A helical minibinder against a rhodanese-like domain

An arginine on a loop stood out as the only charged side chain at this site, among helix and strand residues that were hydrophobic or polar. The target was a rhodanese-like domain-containing protein from Hydrotalea sp., and the binder was a 69-residue minibinder that met it with helices 1 and 3.

Target: MKTFFLSGAIVIDVRTNTTYQKAHANGTTNIPFEQLKNAIPVLLQINRVYILVCETGASSSIAVNILRAAGIEAYNGGCWQQLNELLFC

Starting binder: MSREELKIRVKILVALIPNYGSEEARKIASELEKKAEKGEDEAEVMKLAMKLLKMLNKELDKREKERNQ

All structures and outcomes were computed, and none was confirmed by experiment. Each round mutated the incumbent, the best binder up to that point.

Round 1. Asn19His+Leu60Tyr changed both contacting helices. Binder Asn19 had rested on target Gly27 and hydrogen-bonded to the Thr28 backbone, while binder Leu60 lay against target Arg48. The variant was predicted to bind far more weakly than the incumbent and was dropped. It had no reliable pose; either ring may have fitted poorly.

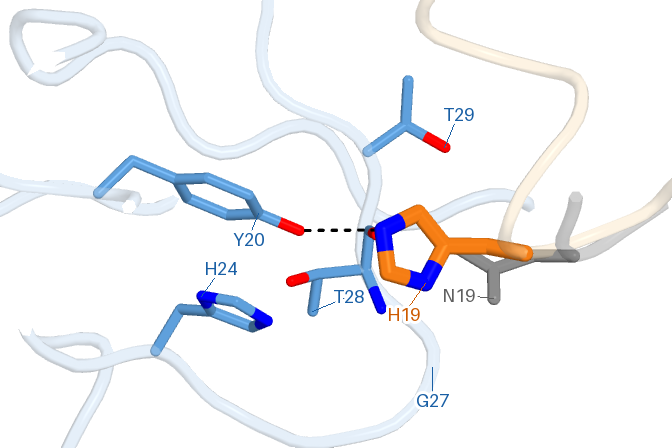
Asn19His near target Gly27, Thr28 and Thr29, with the old side chain gray, the new one orange and target residues blue. Each close-up shows one of several predicted models, with close polar atoms joined by dashes; a bond that most other predictions lack is treated as absent in the text.

Round 2. Pro18Asn replaced a helix 1 proline without lasting target contact. Predicted binding was diminished, and the proline stayed. Asn18 also made no steady contact, but binder Ile12 lost target Val42 and binder Leu53 gained target Ile46. The proline may have shaped the helix that presented Ile12.

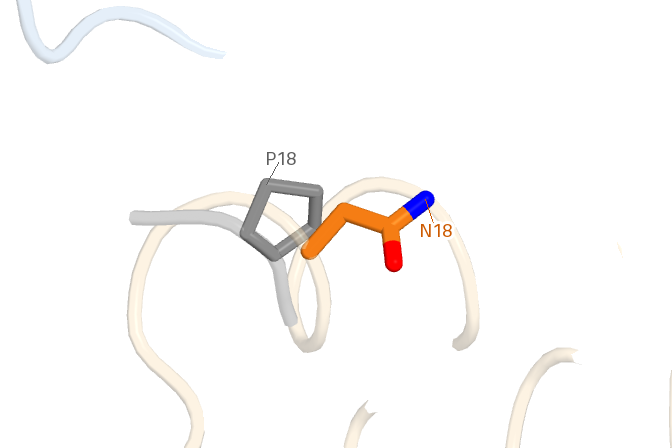
Pro18Asn, with no target residue near enough to draw.

Round 3. Ala15Thr+Leu53Ala+Asp61His altered an alanine that grazed target Thr29 and Asn30, a leucine on target Gln45, and an aspartate salt-bridged to target Arg48. The set probably impaired binding severely and was discarded. No dependable pose emerged. Lost packing, lost charge or crowding at position 15 could each have contributed.

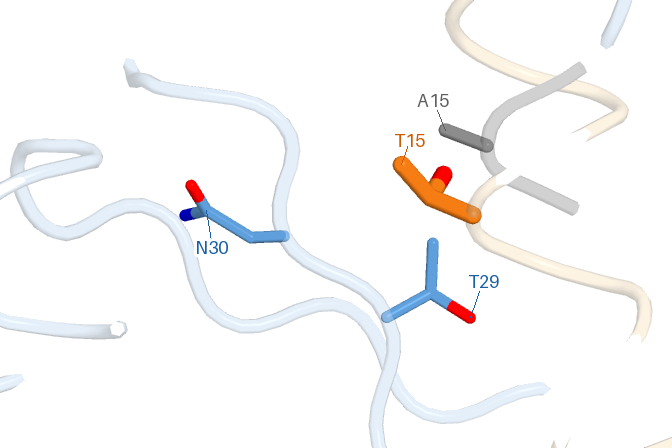
Ala15Thr beside target Thr29 and Asn30.

Round 4. Ala15Gln+Asp61Arg revisited the alanine by target Thr29 and Asn30 and the aspartate paired with target Arg48. The modelled interface was far worse than the incumbent's, which stood. The binder's placement was uncertain. Arg61 might have repelled target Arg48, but both this round and the last had also enlarged Ala15, so the causes were inseparable.

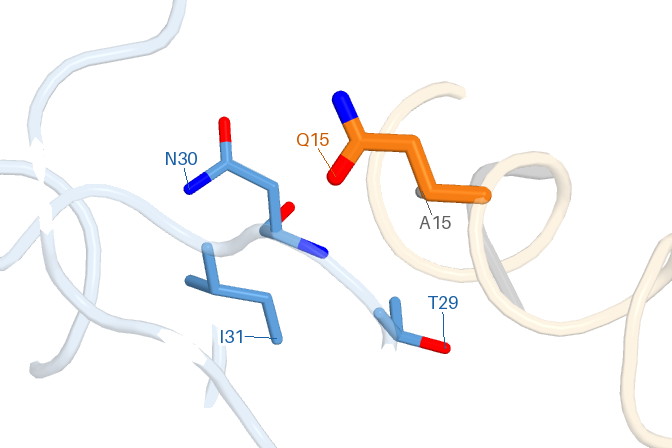
Ala15Gln near target Thr29, Asn30 and Ile31.

Round 5. Ile8Asp+Arg9Gln changed helix 1, where the isoleucine had touched target Asn38 and the arginine had covered target Pro41 and Val42. Together they appeared to favor binding in the prediction, and the variant became the incumbent. Asp8 hydrogen-bonded to target Asn38, Gln9 kept the arginine's partners, and binder Leu53 gained target Ile46. A shorter, neutral residue may have suited the nonpolar patch facing position 9, though neither mutation could be credited alone.

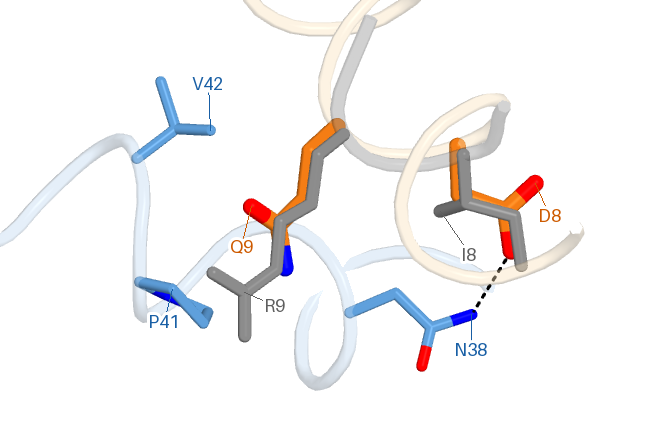
Ile8Asp and Arg9Gln against target Asn38, Pro41 and Val42.

Round 6. Glu64Asp+Arg67Glu lay near the end of helix 3. Binder Glu64 had salt-bridged to target Arg48; binder Arg67 had touched target Leu6 and hydrogen-bonded to the Leu6 and Ser7 backbone. The variant was a weaker predicted binder and was set aside. Asp64 kept the bridge, while Glu67 kept only the Leu6 packing. Glutamate cannot donate hydrogen bonds to backbone carbonyls, a possible cause, although the shorter acid at 64 might also have mattered.

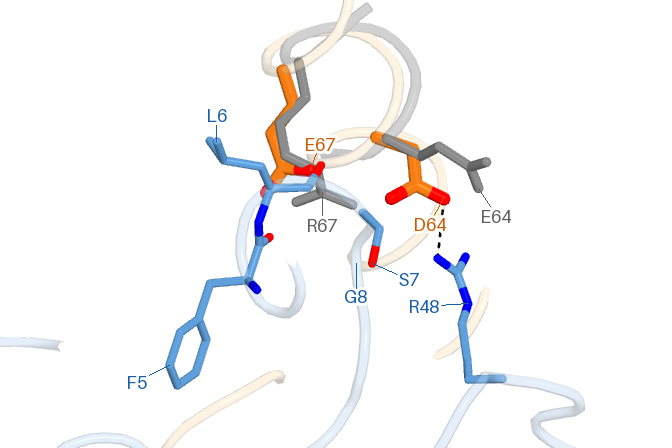
Glu64Asp and Arg67Glu near target Leu6, Ser7 and Arg48.

Round 7. Glu33Asp+Lys47Ala+Lys65Arg changed one residue in helix 2 and two in helix 3, none steadily touching the target. Computed binding was enhanced, and all three were carried forward. The new residues made no steady contact either, so contacts did not explain the gain.

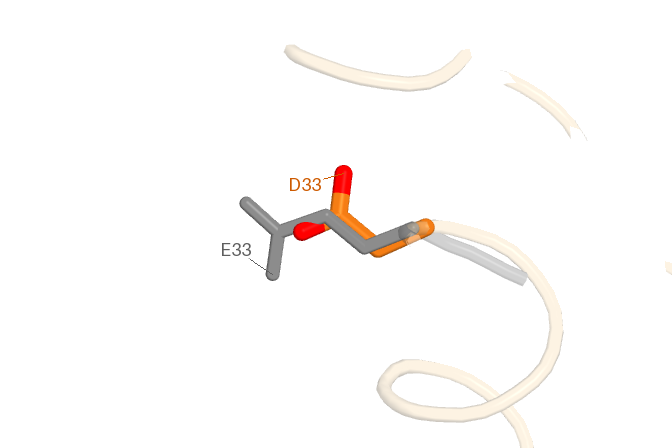
Glu33Asp, with no target residue within drawing range.

Round 8. Ala15Ile+Leu16Met+Asn19Lys reworked helix 1, where the alanine had brushed target Thr29, the leucine had rested on it, and the asparagine had met target Gly27 and the Thr28 backbone. The combination was expected to impair binding greatly and was not kept. No credible pose was found. Bulkier or longer side chains may have crowded this close approach to the target.

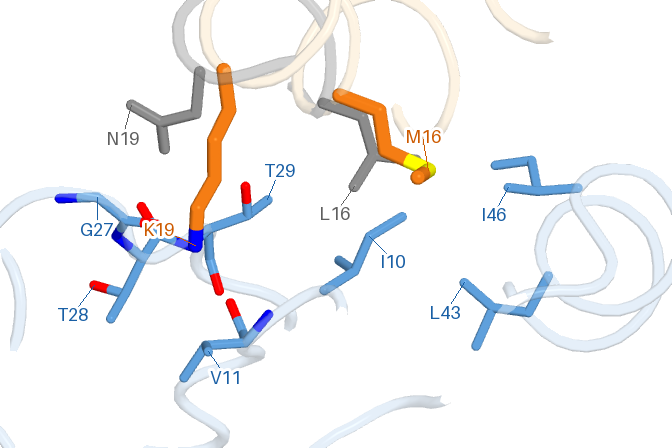
Leu16Met and Asn19Lys near target Gly27, Thr28 and Thr29, with the variant laid onto the earlier design's pose.

Round 9. Gln9Leu+Ile12Gly+Leu13His replaced three residues around target Val42; the glutamine had also touched target Pro41, and the isoleucine target Ala39. The predicted interface fell far below the incumbent's, and the variant was dropped. It lacked a settled pose. Glycine removed a hydrophobic side chain and tends to loosen helices, while histidine added polarity, so the cover over target Val42 plausibly failed.

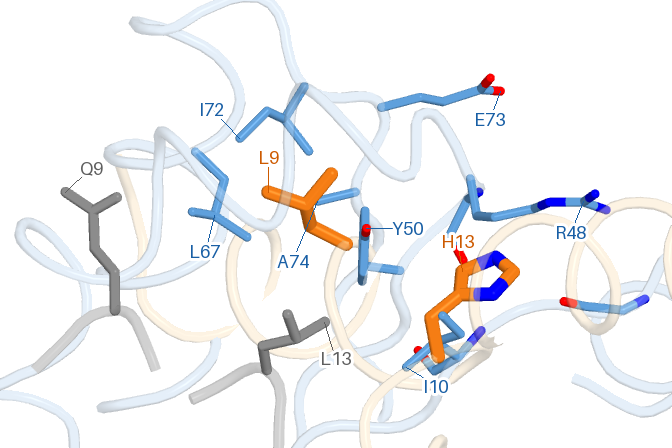
Gln9Leu and Leu13His, with the variant laid onto the earlier design's pose and target residues including Ile10, Arg48 and Tyr50 drawn.

Round 10. Asn19Asp altered only the residue that lay on target Gly27 and hydrogen-bonded to the Thr28 backbone. Taken on its own, it appeared to disfavor binding strongly in the model, and Asn19 stayed. No trustworthy pose remained. Aspartate has nearly the same shape but carries a charge and lacks the amide donor, suggesting that this spot required specific hydrogen bonding.

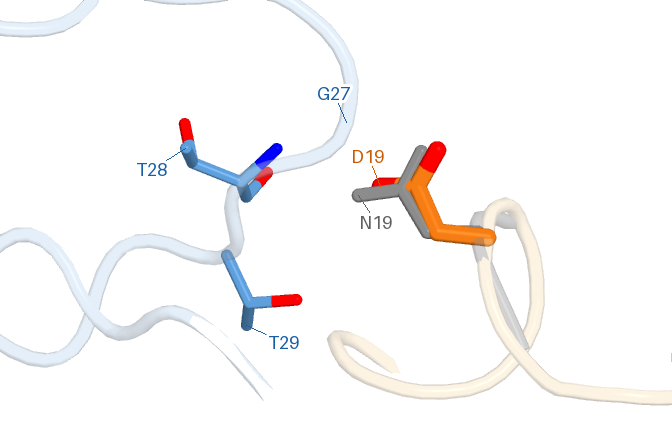
Asn19Asp beside target Gly27, Thr28 and Thr29.

Round 11. Asp8Leu+Gln9Leu+Tyr20Phe made helix 1 more hydrophobic. The aspartate had hydrogen-bonded to target Asn38, and the glutamine had touched target Pro41 and Val42. The tyrosine had lain on target Ile10, hydrogen-bonding to the Val11 and Gly27 backbone. The variant was computed to bind more weakly and was discarded. The pose shifted: Leu8 met target Ala39 and Val42, Leu9 met target Val42 and Ile46, and Phe20 touched only target Gly27. Binder Met1 and Glu5 gained contacts, while binder Ile12 and Leu13 lost theirs. The leucines may have competed for the hydrophobic patch, or the missing hydroxyl may have let the helix slide.

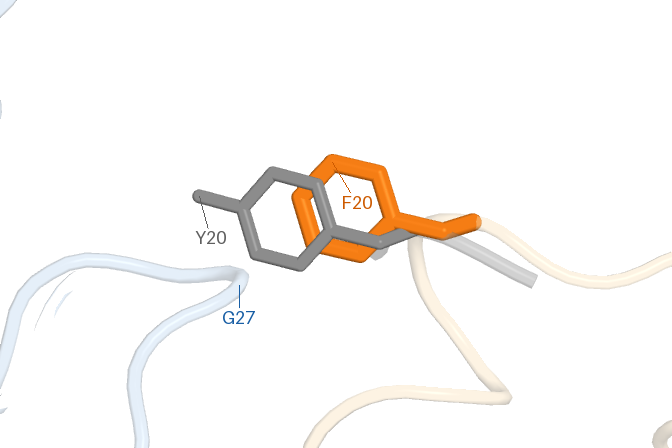
Tyr20Phe by target Gly27, with the old binder laid onto the new pose.

Round 12. Asn57Lys replaced a helix 3 residue hydrogen-bonded to the target Gln45 backbone. Predicted binding was essentially unaffected, and the incumbent stood. Lys57 kept that bond and added packing on target Gln45 and Ile46. Either donor seemed adequate, and the extra contact brought no evident benefit.

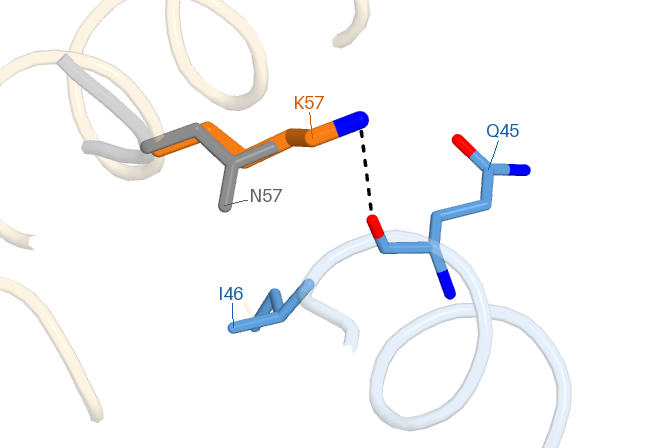
Asn57Lys against target Gln45 and Ile46.

Round 13. Leu16Ile changed the branching of the residue resting on target Thr29. It probably impaired modelled binding and was not adopted. Ile16 only skimmed target Ile10, Thr29, Val42, Leu43 and Ile46. Binder Asp8 lost its bond to target Asn38, though the binder Asn57 backbone gained one to target Arg48. Branching nearer the backbone seemed to trade firm packing for glancing contacts.

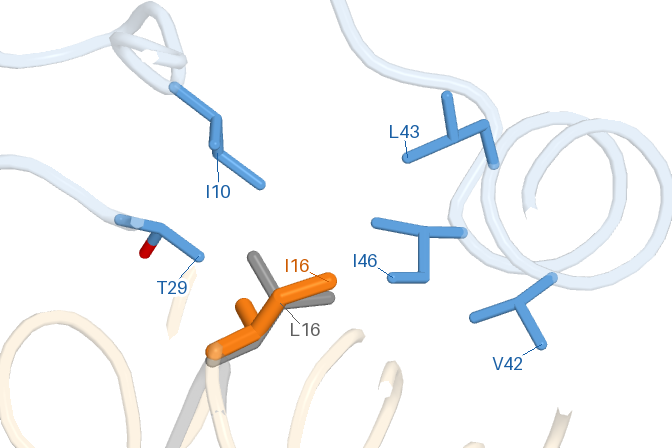
Leu16Ile among target Ile10, Thr29, Val42, Leu43 and Ile46.

Round 14. Asp8Ala removed the carboxylate hydrogen-bonded to target Asn38. The computed interface was better than the incumbent's, and the mutation was carried forward. Ala8 simply packed on target Asn38, so the bond had been dispensable. Alanine favors helices and avoids the cost of partly burying a charge, either of which might have helped.

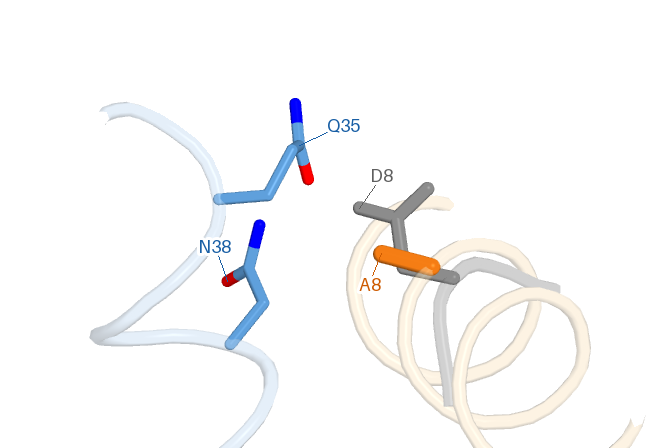
Asp8Ala near target Gln35 and Asn38.

Round 15. Leu16Ile+Asn19Asp+Lys62Glu combined two earlier mutations with one at a lysine lacking steady target contact. The leucine had rested on target Thr29; the asparagine had touched target Gly27 and hydrogen-bonded to the Thr28 backbone and to Thr29. Together they appeared to disfavor predicted binding heavily, and the incumbent remained. Ile16 again made glancing contacts, Asp19 kept only target Gly27, and Glu62 had no steady partner. Helix 3 contacts also shifted. The lost hydrogen bonds and looser packing were likely causes, consistent with rounds 10 and 13.

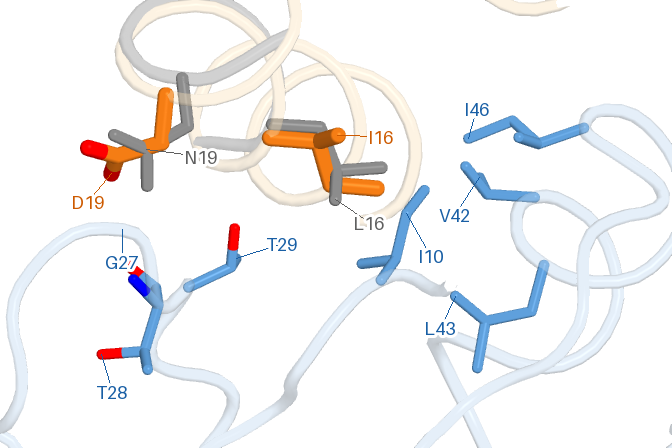
Leu16Ile and Asn19Asp near target Ile10, Gly27, Thr28 and Thr29.

Round 16. Leu13Val shortened a side chain lying on target Val42. The variant was a weaker predicted binder and was dropped. Val13 still reached target Val42, but binder Arg67 lost target Ser7. Valine's smaller size and poorer helix preference may have loosened the fit.

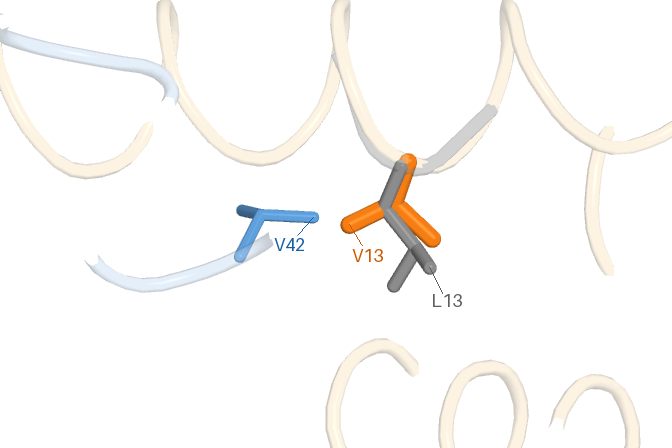
Leu13Val against target Val42.

The best design was that of round 14, which differed from the start by Ile8Ala+Arg9Gln+Glu33Asp+Lys47Ala+Lys65Arg. It was predicted to bind far better than the start, with a confidently modelled interface.

Final binder: MSREELKAQVKILVALIPNYGSEEARKIASELDKKAEKGEDEAEVMALAMKLLKMLNKELDKRERERNQ

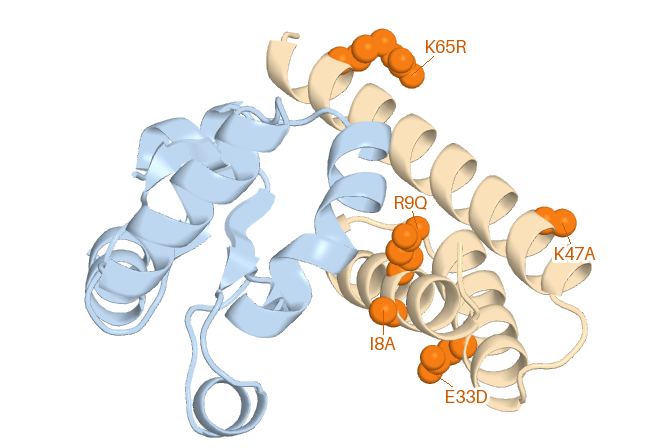
The final complex, with the target pale blue, the binder pale orange and side chains that differ from the start as orange spheres.

The predictions favored hydrophobic packing by helix 1, with binder Ile12 and Leu13 over target Val42 and binder Leu16 on target Thr29. Leucine outdid valine at 13 and isoleucine at 16. Beside these, small Ala8 suited target Asn38, and neutral Gln9 covered target Pro41 and Val42. Binder Asn19 and Tyr20 supplied hydrogen bonds around the target's Gly27 loop and Val11 backbone, with the clearest evidence for the amide at 19.

On helix 3, the favored design placed Leu53 and Leu56 on target Ile46, a donor at 57 by the target Gln45 backbone, and Leu60, Asp61 and Glu64 around target Arg48. Only position 57 was varied alone there. The predictions argued against aspartate at 19 and asparagine in place of Pro18. Less certainly, since the evidence came from combined mutations, they disfavored enlarging Ala15, stripping the hydrophobic cover from target Val42, or removing the acid at 61.